# Fitting an antibody to a cysteine-rich CPXCG protein

A phenylalanine directly after a Cys-Pro-Ser-Cys motif is the landmark of this site. It belongs to the target, a cysteine-rich CPXCG protein from Verrucomicrobiota, and leads into a strand bearing glutamine and glutamates. The binder was an antibody Fv, with its heavy chain (HC) and light chain (LC) each numbered sequentially. All structures and outcomes here came from computational prediction, and none was tested experimentally.

Target sequence: MFTTPVTCPSCFQEFEVPAPSFDEVPCDVDYDCEVCCRPLRIFFSEDDGEVIGTAYGLGESGPYG

Starting antibody: VH: EVQLVESGGGLVQPGGSLRLSCAASGYTFRRHAIHWVRQAPGKGLEWIGGIEIISGETIFSPKFKGRFTISADTSKNTAYLQMNSLRAEDTAVYYCARNYRSRGLAYWGQGTLVTVSS VL: DIQMTQSPSSLSASVGDRVTITCRASSSSSSLSVHWYQQKPGKAPKLLIYSNNNLDSGVPSRFSGSRSGTDFTLTISSLQPEDFATYYCQQAYEGMTFGQGTKVEIK

Backbone model:
């Protein structure tokens, strides 16, 4: 099972989340920060042959927005 | 092994500018965040801010918002702290540091001294 | 903005003493956690305890951490010569804020 690091936009702490397969990206999921417990949305995409994740607080714009 | 090396410190006059570098190695630079922390001589630690490399998003302590900016160059595996309008109270050792999983700042550089003096 | 008020600012102790250092957070959120760092003169800080009570790799078991309400505590059960240093807490809930530090000195 692969994981990818994600940085919380509120506490700026880093944690590892399960990464979706390449077939499943791009996608997003709801996820609570493992440190501060704030609800986040993680956008998964492919970059340079790897799956990456970027976290946003609920109600914030995503990477296109 | 993870290494962070700060550089670019030195003597600068009040009102001047200085750019510090944090060269990173031993890990996939763009996958992780970098933080800047400073410590005035004989004083405590003070978090300045950080950058999530992959997105370019930054966060700052409210105290430093406006005068300092943080950036990164993934082709050089290097993060930067740009400091403008420097004052005597900005005299400090400046560290870069990195999280390891949910464990806080587990990796630190050795620091670079900035002295703001006439 | 979360403030961390660390106490005492300094203390003197002997080898073998039990030492307790406290950080009080300005926020009462149940999700607030604290990391603890040790720093010796001329060196970068070293992570000691993460998320209130977890020892980082290689940290001796005489170190422990706990939380009670808004008070976060670092305890050294039997002080050793290598433990004379300055200790900092750091909140991990909203950005980062360090306490002002506690210098542990030999008596």
């Amino acid at each position: 099972m692969f994981t990818t690091p994600v940085t919380c936009p509120s506490c700026f702490q880093e944690f590892e989340v399960p990464a979706p397969s390449f077939d499943e990206v791009p996608c997003d999921v709801d996820y609570d920060c493992e440190v501060c417990c704030r609800p986040l949305r993680i956008f998964f995409s492919e970059d340079d042959g790897e799956v990456i994740g970027t976290a946003y607080g609920l109600g914030e714009s995503g990477p296109y927005g | 092994e993870v290494q962070l090396v700060e550089s670019g410190g030195g003597l600068v006059q009040p009102g001047g500018s200085l750019r510090l570098s944090c060269a990173a190695s031993g890990y996939t630079f763009r996958r992780h965040a970098i933080h800047w922390v400073r410590q005035a001589p004989g004083k405590g630690l003070e978090w300045i801010g950080g950058i999530e490399i992959i997105s370019g998003e930054t966060i700052f302590s409210p105290k430093f918002k406006g005068r300092f900016t943080i950036s990164a160059d993934t082709s050089k595996n290097t993060a930067y702290l740009q400091m403008n309008s420097l004052r005597a109270e900005d005299t400090a050792v400046y560290y870069c540091a990195r999280n390891y999983r949910s464990r806080g700042l587990a990796y630190w550089g050795q620091g670079t001294l900035v002295t703001v003096s006439s | 903005d979360i403030q961390m008020t660390q106490s005492p600012s300094s203390l003197s102790a002997s080898v073998g003493d039990r030492v307790t250092i406290t950080c009080r957070a300005s926020s009462s959120s149940s999700s607030l956690s604290v990391h603890w760092y040790q720093q010796k003169p001329g060196k970068a800080p070293k992570l000691l305890i993460y998320s209130n009570n977890n020892l980082d790799s290689g940290v001796p078991s005489r170190f422990s951490g706990s939380r009670s309400g808004t008070d976060f505590t670092l305890t050294i059960s039997s002080l050793q010569p290598e433990d004379f240093a300055t200790y900092y807490c750091q909140q991990a809930y909203e950005g980062m804020t360090f306490g002002q530090g506690t210098k542990v000195e030999i008596k």

Antibody residues carry an HC or LC label, and unlabeled residues belong to the target. In the starting model, HC His35 and HC Ile59 lay against Phe12, HC Arg30 and HC Arg31 paired with Asp47 and Glu50, and CDR-H3 ran along Gln13, Glu14 and Glu16. The light chain reached Ser10 and the stretch from Cys36 to Arg38. Each round was compared with the incumbent, the best design up to that point.

## Round 1: HC S102K

HC S102K was predicted to leave binding about the same. In CDR-H3, HC Ser102 had made a backbone-to-backbone hydrogen bond with Glu14. Lysine kept it, rested against Phe15, Glu34 and Val35, and formed a salt bridge with Glu34. However, HC Asn99 lost its hydrogen bond to Gln13, which may have offset the gain. The starting design remained the incumbent.

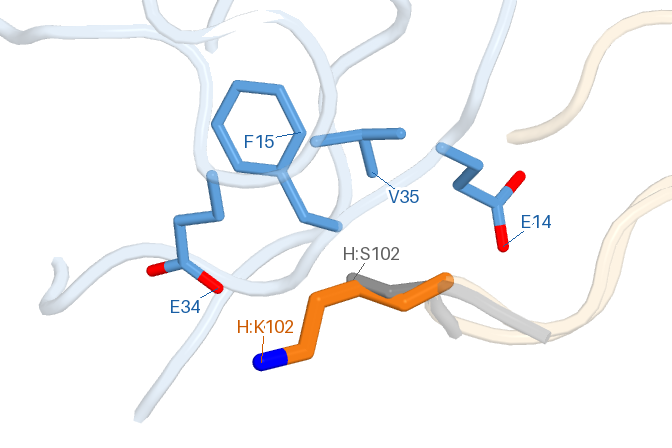
HC S102K with target Glu14, Phe15, Glu34 and Val35, showing the old side chain in gray, the new one in orange and target residues in blue. These views use one predicted model apiece and draw its polar contacts as dashes; the text follows the consensus of the predictions, so the two can differ.

## Round 2: HC S55F

The computed effect of HC S55F was neutral. This CDR-H2 serine had no consistent contact with the target, whereas phenylalanine reached Thr54, Pro63 and Tyr64. Meanwhile, HC Glu52 came away from Thr7. The new packing, partly on a possibly flexible C-terminal tail, apparently brought no net benefit, and serine stayed.

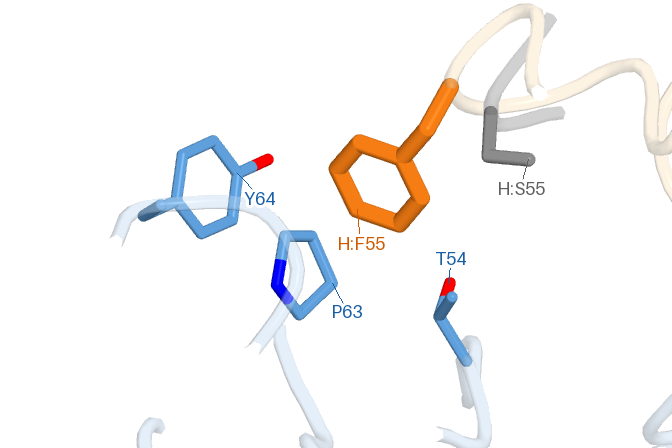
HC S55F with target Thr54, Pro63 and Tyr64.

## Round 3: LC S33Y

LC S33Y was predicted to diminish binding severely. The CDR-L1 serine had only grazed Val35, and with tyrosine the antibody could not be placed reliably on the target. A large ring may simply not have fit there, though an uncertain structure could not confirm this. The substitution was dropped.

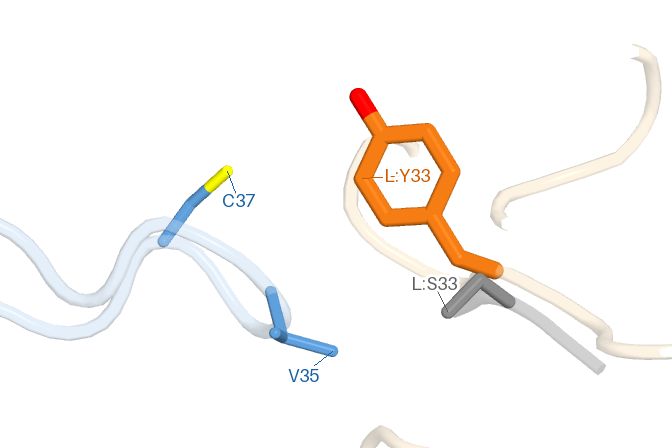
LC S33Y with target Val35 and Cys37.

## Round 4: LC A92R

LC A92R was computed to be unfavorable and was discarded. The methyl group of LC Ala92, in CDR-L3, had sat against Gln13. The arginine variant gave no dependable binding geometry, so its contacts were unknown. A long, charged side chain was plausibly hard to accommodate where a methyl already touched the target.

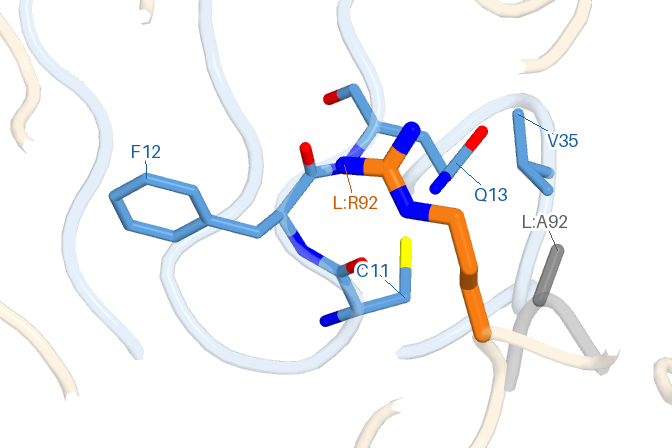
LC A92R, laid onto the earlier design's pose, with target Cys11, Phe12, Gln13 and Val35.

## Round 5: HC G104D

With HC G104D, the antibody was predicted to bind far more weakly. HC Gly104 in CDR-H3 had brushed Gln13, and the aspartate variant's position on the target was uncertain. Glycine needs little room and permits unusual backbone angles, so aspartate may have crowded Gln13 or reshaped the loop. It also brought negative charge toward an acidic target. Glycine was retained.

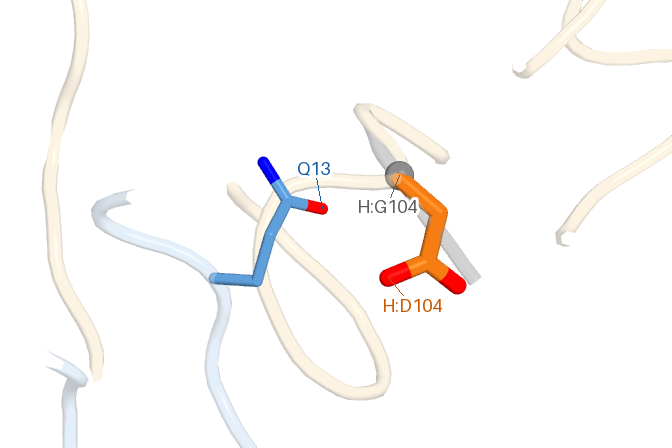
HC G104D, laid onto the earlier design's pose, with target Gln13.

## Round 6: HC-bound partner chain, LC A92L

LC A92L was predicted to destabilize the complex. In place of alanine's contact with Gln13, leucine left no trustworthy arrangement to inspect. Because an uncharged side chain fared like arginine, size seemed a likelier explanation than charge. The incumbent kept its alanine.

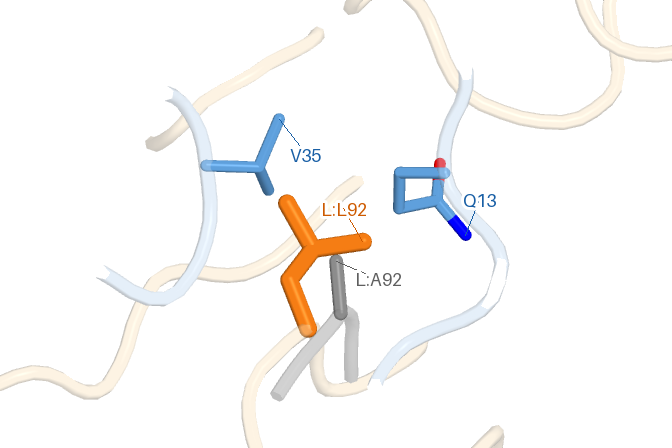
LC A92L with target Gln13 and Val35.

## Round 7: HC R30N

HC R30N made little difference to predicted binding. In CDR-H1, arginine had formed a salt bridge with Asp47 and a hydrogen bond to its backbone. Asparagine still hydrogen-bonded to Asp47, and HC Ile54 moved against that residue, while the HC Glu52 contact with Thr7 and the HC Asn99 bond to Gln13 disappeared. A neutral polar group apparently sufficed here, but offered no reason to replace the incumbent.

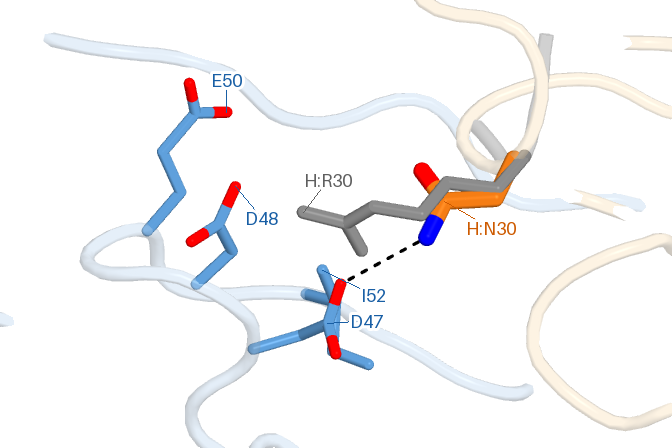
HC R30N with target Asp47, Asp48, Glu50 and Ile52.

## Round 8: HC E57R

HC E57R was predicted to boost binding and became the incumbent. The CDR-H2 glutamate had made only glancing contact with Phe12, whereas arginine donated a hydrogen bond to the backbone of Ala55. Its long side chain suits a backbone carbonyl, for which a charged glutamate has no hydrogen to offer. Reversing the charge near an acidic target may also have helped.

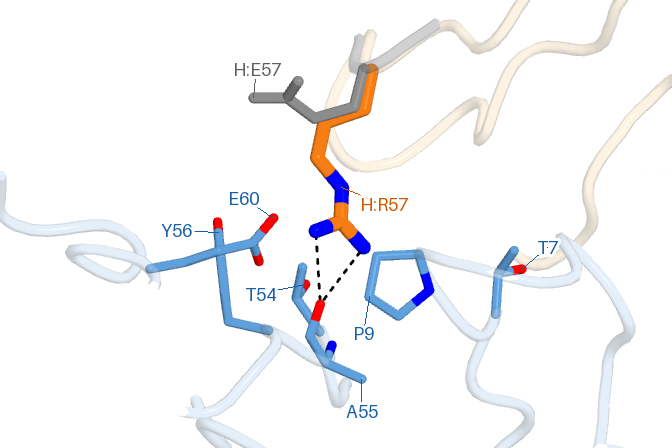
HC E57R with target Thr7, Pro9, Thr54, Ala55, Tyr56 and Glu60.

## Round 9: HC R31K

HC R31K was predicted to stabilize the complex and was carried forward alongside HC E57R. The CDR-H1 arginine had leaned on Pro5, formed a salt bridge with Glu50 and hydrogen-bonded to Thr4. Lysine preserved the Pro5 and Glu50 interactions but gave up the Thr4 bond. These contacts did not explain the gain, although the slimmer side chain may have fit more easily.

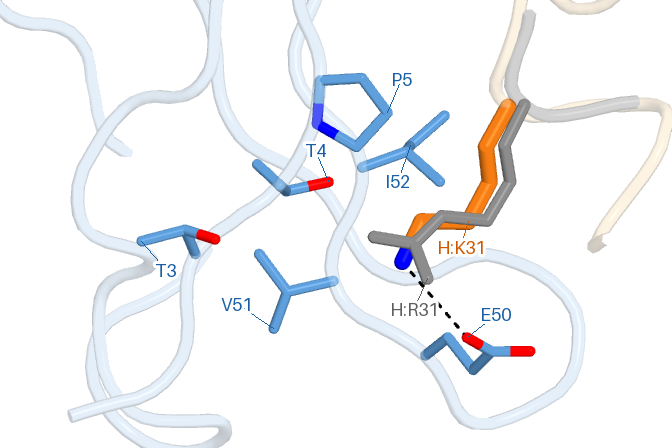
HC R31K with target Thr3, Thr4, Pro5, Glu50, Val51 and Ile52.

## Round 10: HC K31Y/LC A92V

Together, HC K31Y/LC A92V were computed to be unfavorable, and neither was kept. Tyrosine traded lysine's Pro5 contact and Glu50 salt bridge for hydrogen bonds to Asp47, including its backbone, and packing against Glu50 and Ile52. Valine touched Gln13, as alanine had.

Elsewhere, salt bridges appeared between HC Arg30 and Asp48 and between LC Glu94 and Arg38. HC Arg30 lost its bond to the Asp47 backbone and the incumbent's salt bridge with Glu50, and the HC Ala33 backbone released Glu14. Leaving Glu50 without these partners may have been costly, but so may the added bulk at LC position 92.

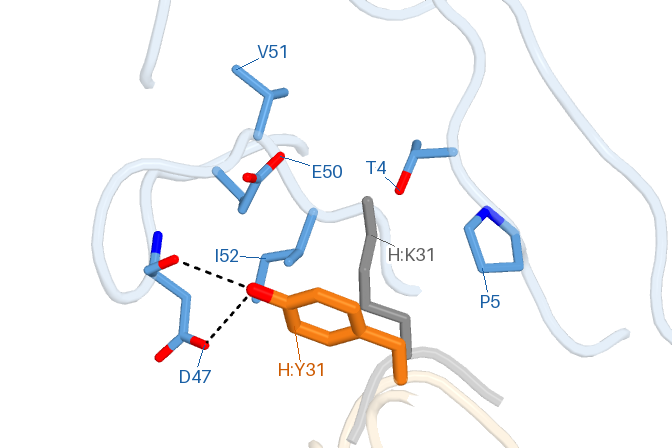
HC K31Y with target Thr4, Pro5, Asp47, Glu50, Val51 and Ile52.

## Round 11: HC S102R/LC G95V

The HC S102R/LC G95V variant was predicted to bind more weakly and was set aside. Arginine kept the backbone bond with Glu14 but exchanged the incumbent serine's hydrogen bond to Glu34 for packing against Glu34 and Val35. In CDR-L3, LC Gly95 had bonded backbone to backbone with Ser10, which valine merely skimmed. The HC Ala33 bond to Glu14 also vanished. A branched side chain may have disturbed the close approach to Ser10, but neither substitution was tested alone.

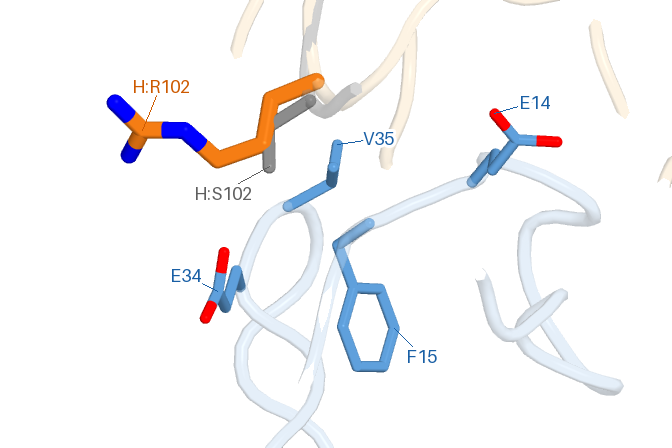
HC S102R with target Glu14, Phe15, Glu34 and Val35.

## Round 12: HC S102K/LC Y93S

Combining HC S102K/LC Y93S was predicted to diminish binding, so the incumbent stood. Lysine held the Glu14 backbone bond, touched Glu34 and Val35, and replaced the hydrogen bond to Glu34 with a salt bridge. In CDR-L3, serine retained the backbone bond to Arg38 but lost tyrosine's packing against Cys36 and Arg38. HC Ala33 again let go of Glu14. Since HC S102K alone had been neutral, the missing ring was the likelier cause, although that earlier test used a different background.

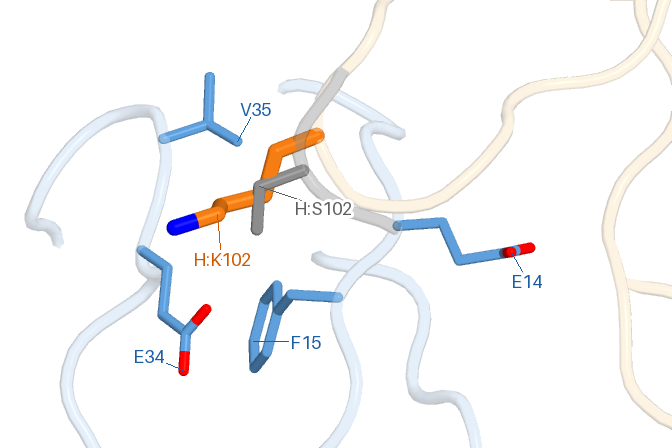
HC S102K with target Glu14, Phe15, Glu34 and Val35.

## Round 13: HC R103H/LC M96V

HC R103H/LC M96V was computed to be favorable, and the pair entered the incumbent. Neither arginine nor histidine at this CDR-H3 position engaged the target consistently. In CDR-L3, methionine had lightly touched Phe12 and Gln13, and valine lightly touched Cys11 and Gln13.

The clearer changes lay nearby. HC Ala33 settled against Phe12 and HC Asn99 gained a hydrogen bond to the Glu14 backbone, while HC Ser102 lost its bonds with Glu14 and Glu34. The pair may have reseated the loops around this strand, but the credit could not be divided.

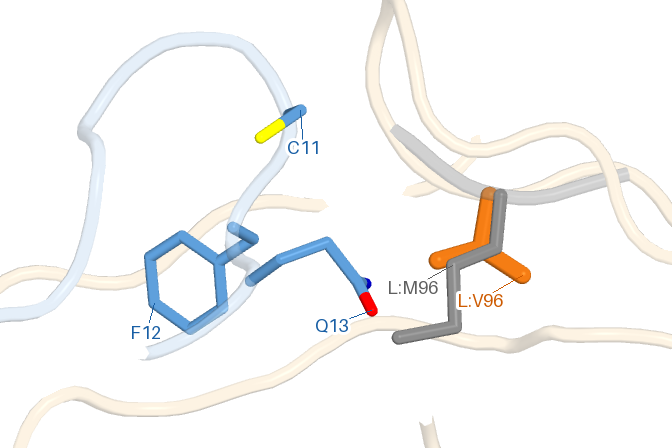
LC M96V with target Cys11, Phe12 and Gln13.

## Round 14: HC I54S

Predicted binding was essentially unchanged by HC I54S. The CDR-H2 isoleucine had nestled against Ile52, whereas serine only brushed Ile52 and Thr54. HC Arg30 also lost its salt bridge with Glu50. Both interactions therefore appeared dispensable in this setting, though isoleucine stayed in the incumbent.

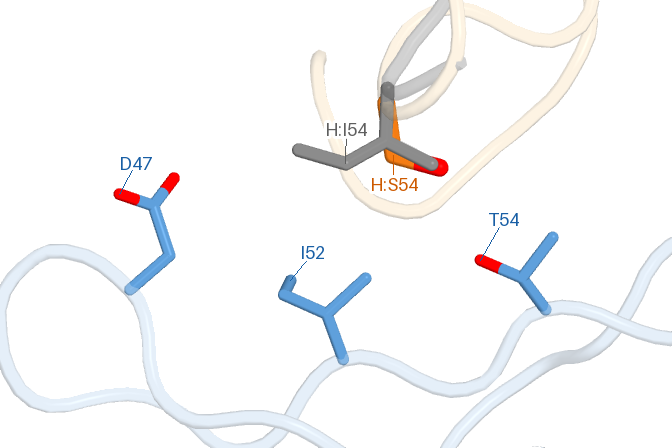
HC I54S with target Asp47, Ile52 and Thr54.

## Round 15: HC S102K

On the updated incumbent, HC S102K was predicted neither to stabilize nor to destabilize the complex appreciably. Serine now had only faint contact with Glu14, Phe15 and Val35. Lysine restored the backbone bond with Glu14, but HC Ala33 left Phe12 and HC Asn99 lost its bond to the Glu14 backbone. The two arrangements seemed roughly equivalent, and lysine was not adopted.

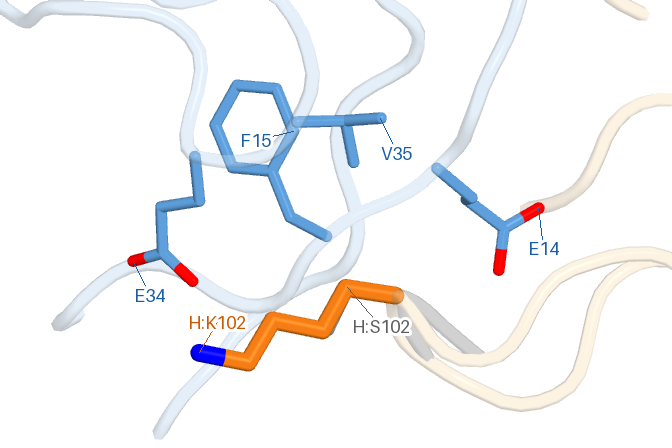
HC S102K with target Glu14, Phe15, Glu34 and Val35.

## The final design

The best design carried HC R31K/HC E57R/HC R103H/LC M96V. It was predicted to bind far more tightly than the starting antibody, and its interface was modeled with confidence.

Final antibody: VH: EVQLVESGGGLVQPGGSLRLSCAASGYTFRKHAIHWVRQAPGKGLEWIGGIEIISGRTIFSPKFKGRFTISADTSKNTAYLQMNSLRAEDTAVYYCARNYRSHGLAYWGQGTLVTVSS VL: DIQMTQSPSSLSASVGDRVTITCRASSSSSSLSVHWYQQKPGKAPKLLIYSNNNLDSGVPSRFSGSRSGTDFTLTISSLQPEDFATYYCQQAYEGVTFGQGTKVEIK

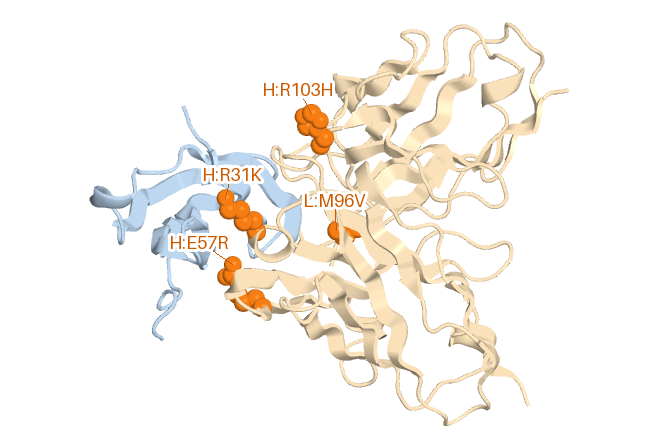
The whole final complex, with the target in pale blue, the antibody in pale orange and side chains that differ from the start as orange spheres.

## What this target wants

The predictions favored a close fit around Phe12, Gln13 and Glu14. HC Ala33, HC His35 and HC Ile59 surrounded the ring, while HC His32, HC Asn99 and the HC Ala33 backbone supplied hydrogen bonds along the strand. These residues were never varied, so their importance was inferred from the models.

Around that center, the predictions favored lysine at HC 31 for Pro5 and Glu50, arginine at HC 57 for the Ala55 backbone, and a hydrogen-bond donor at HC 30 for Asp47. HC His103 and LC Val96 were supported as a pair. More tentatively, an aromatic ring at LC 93 suited Cys36 and Arg38, and glycine at LC 95 suited Ser10.

The main things to avoid were bulk at LC 33 and LC 92, and aspartate in place of HC Gly104. Extra contacts from HC 55 or HC 102 brought no predicted gain. Small residues appeared best where the antibody came close to Gln13 and Val35, with long, basic side chains reserved for places where they could reach a partner without displacing other contacts.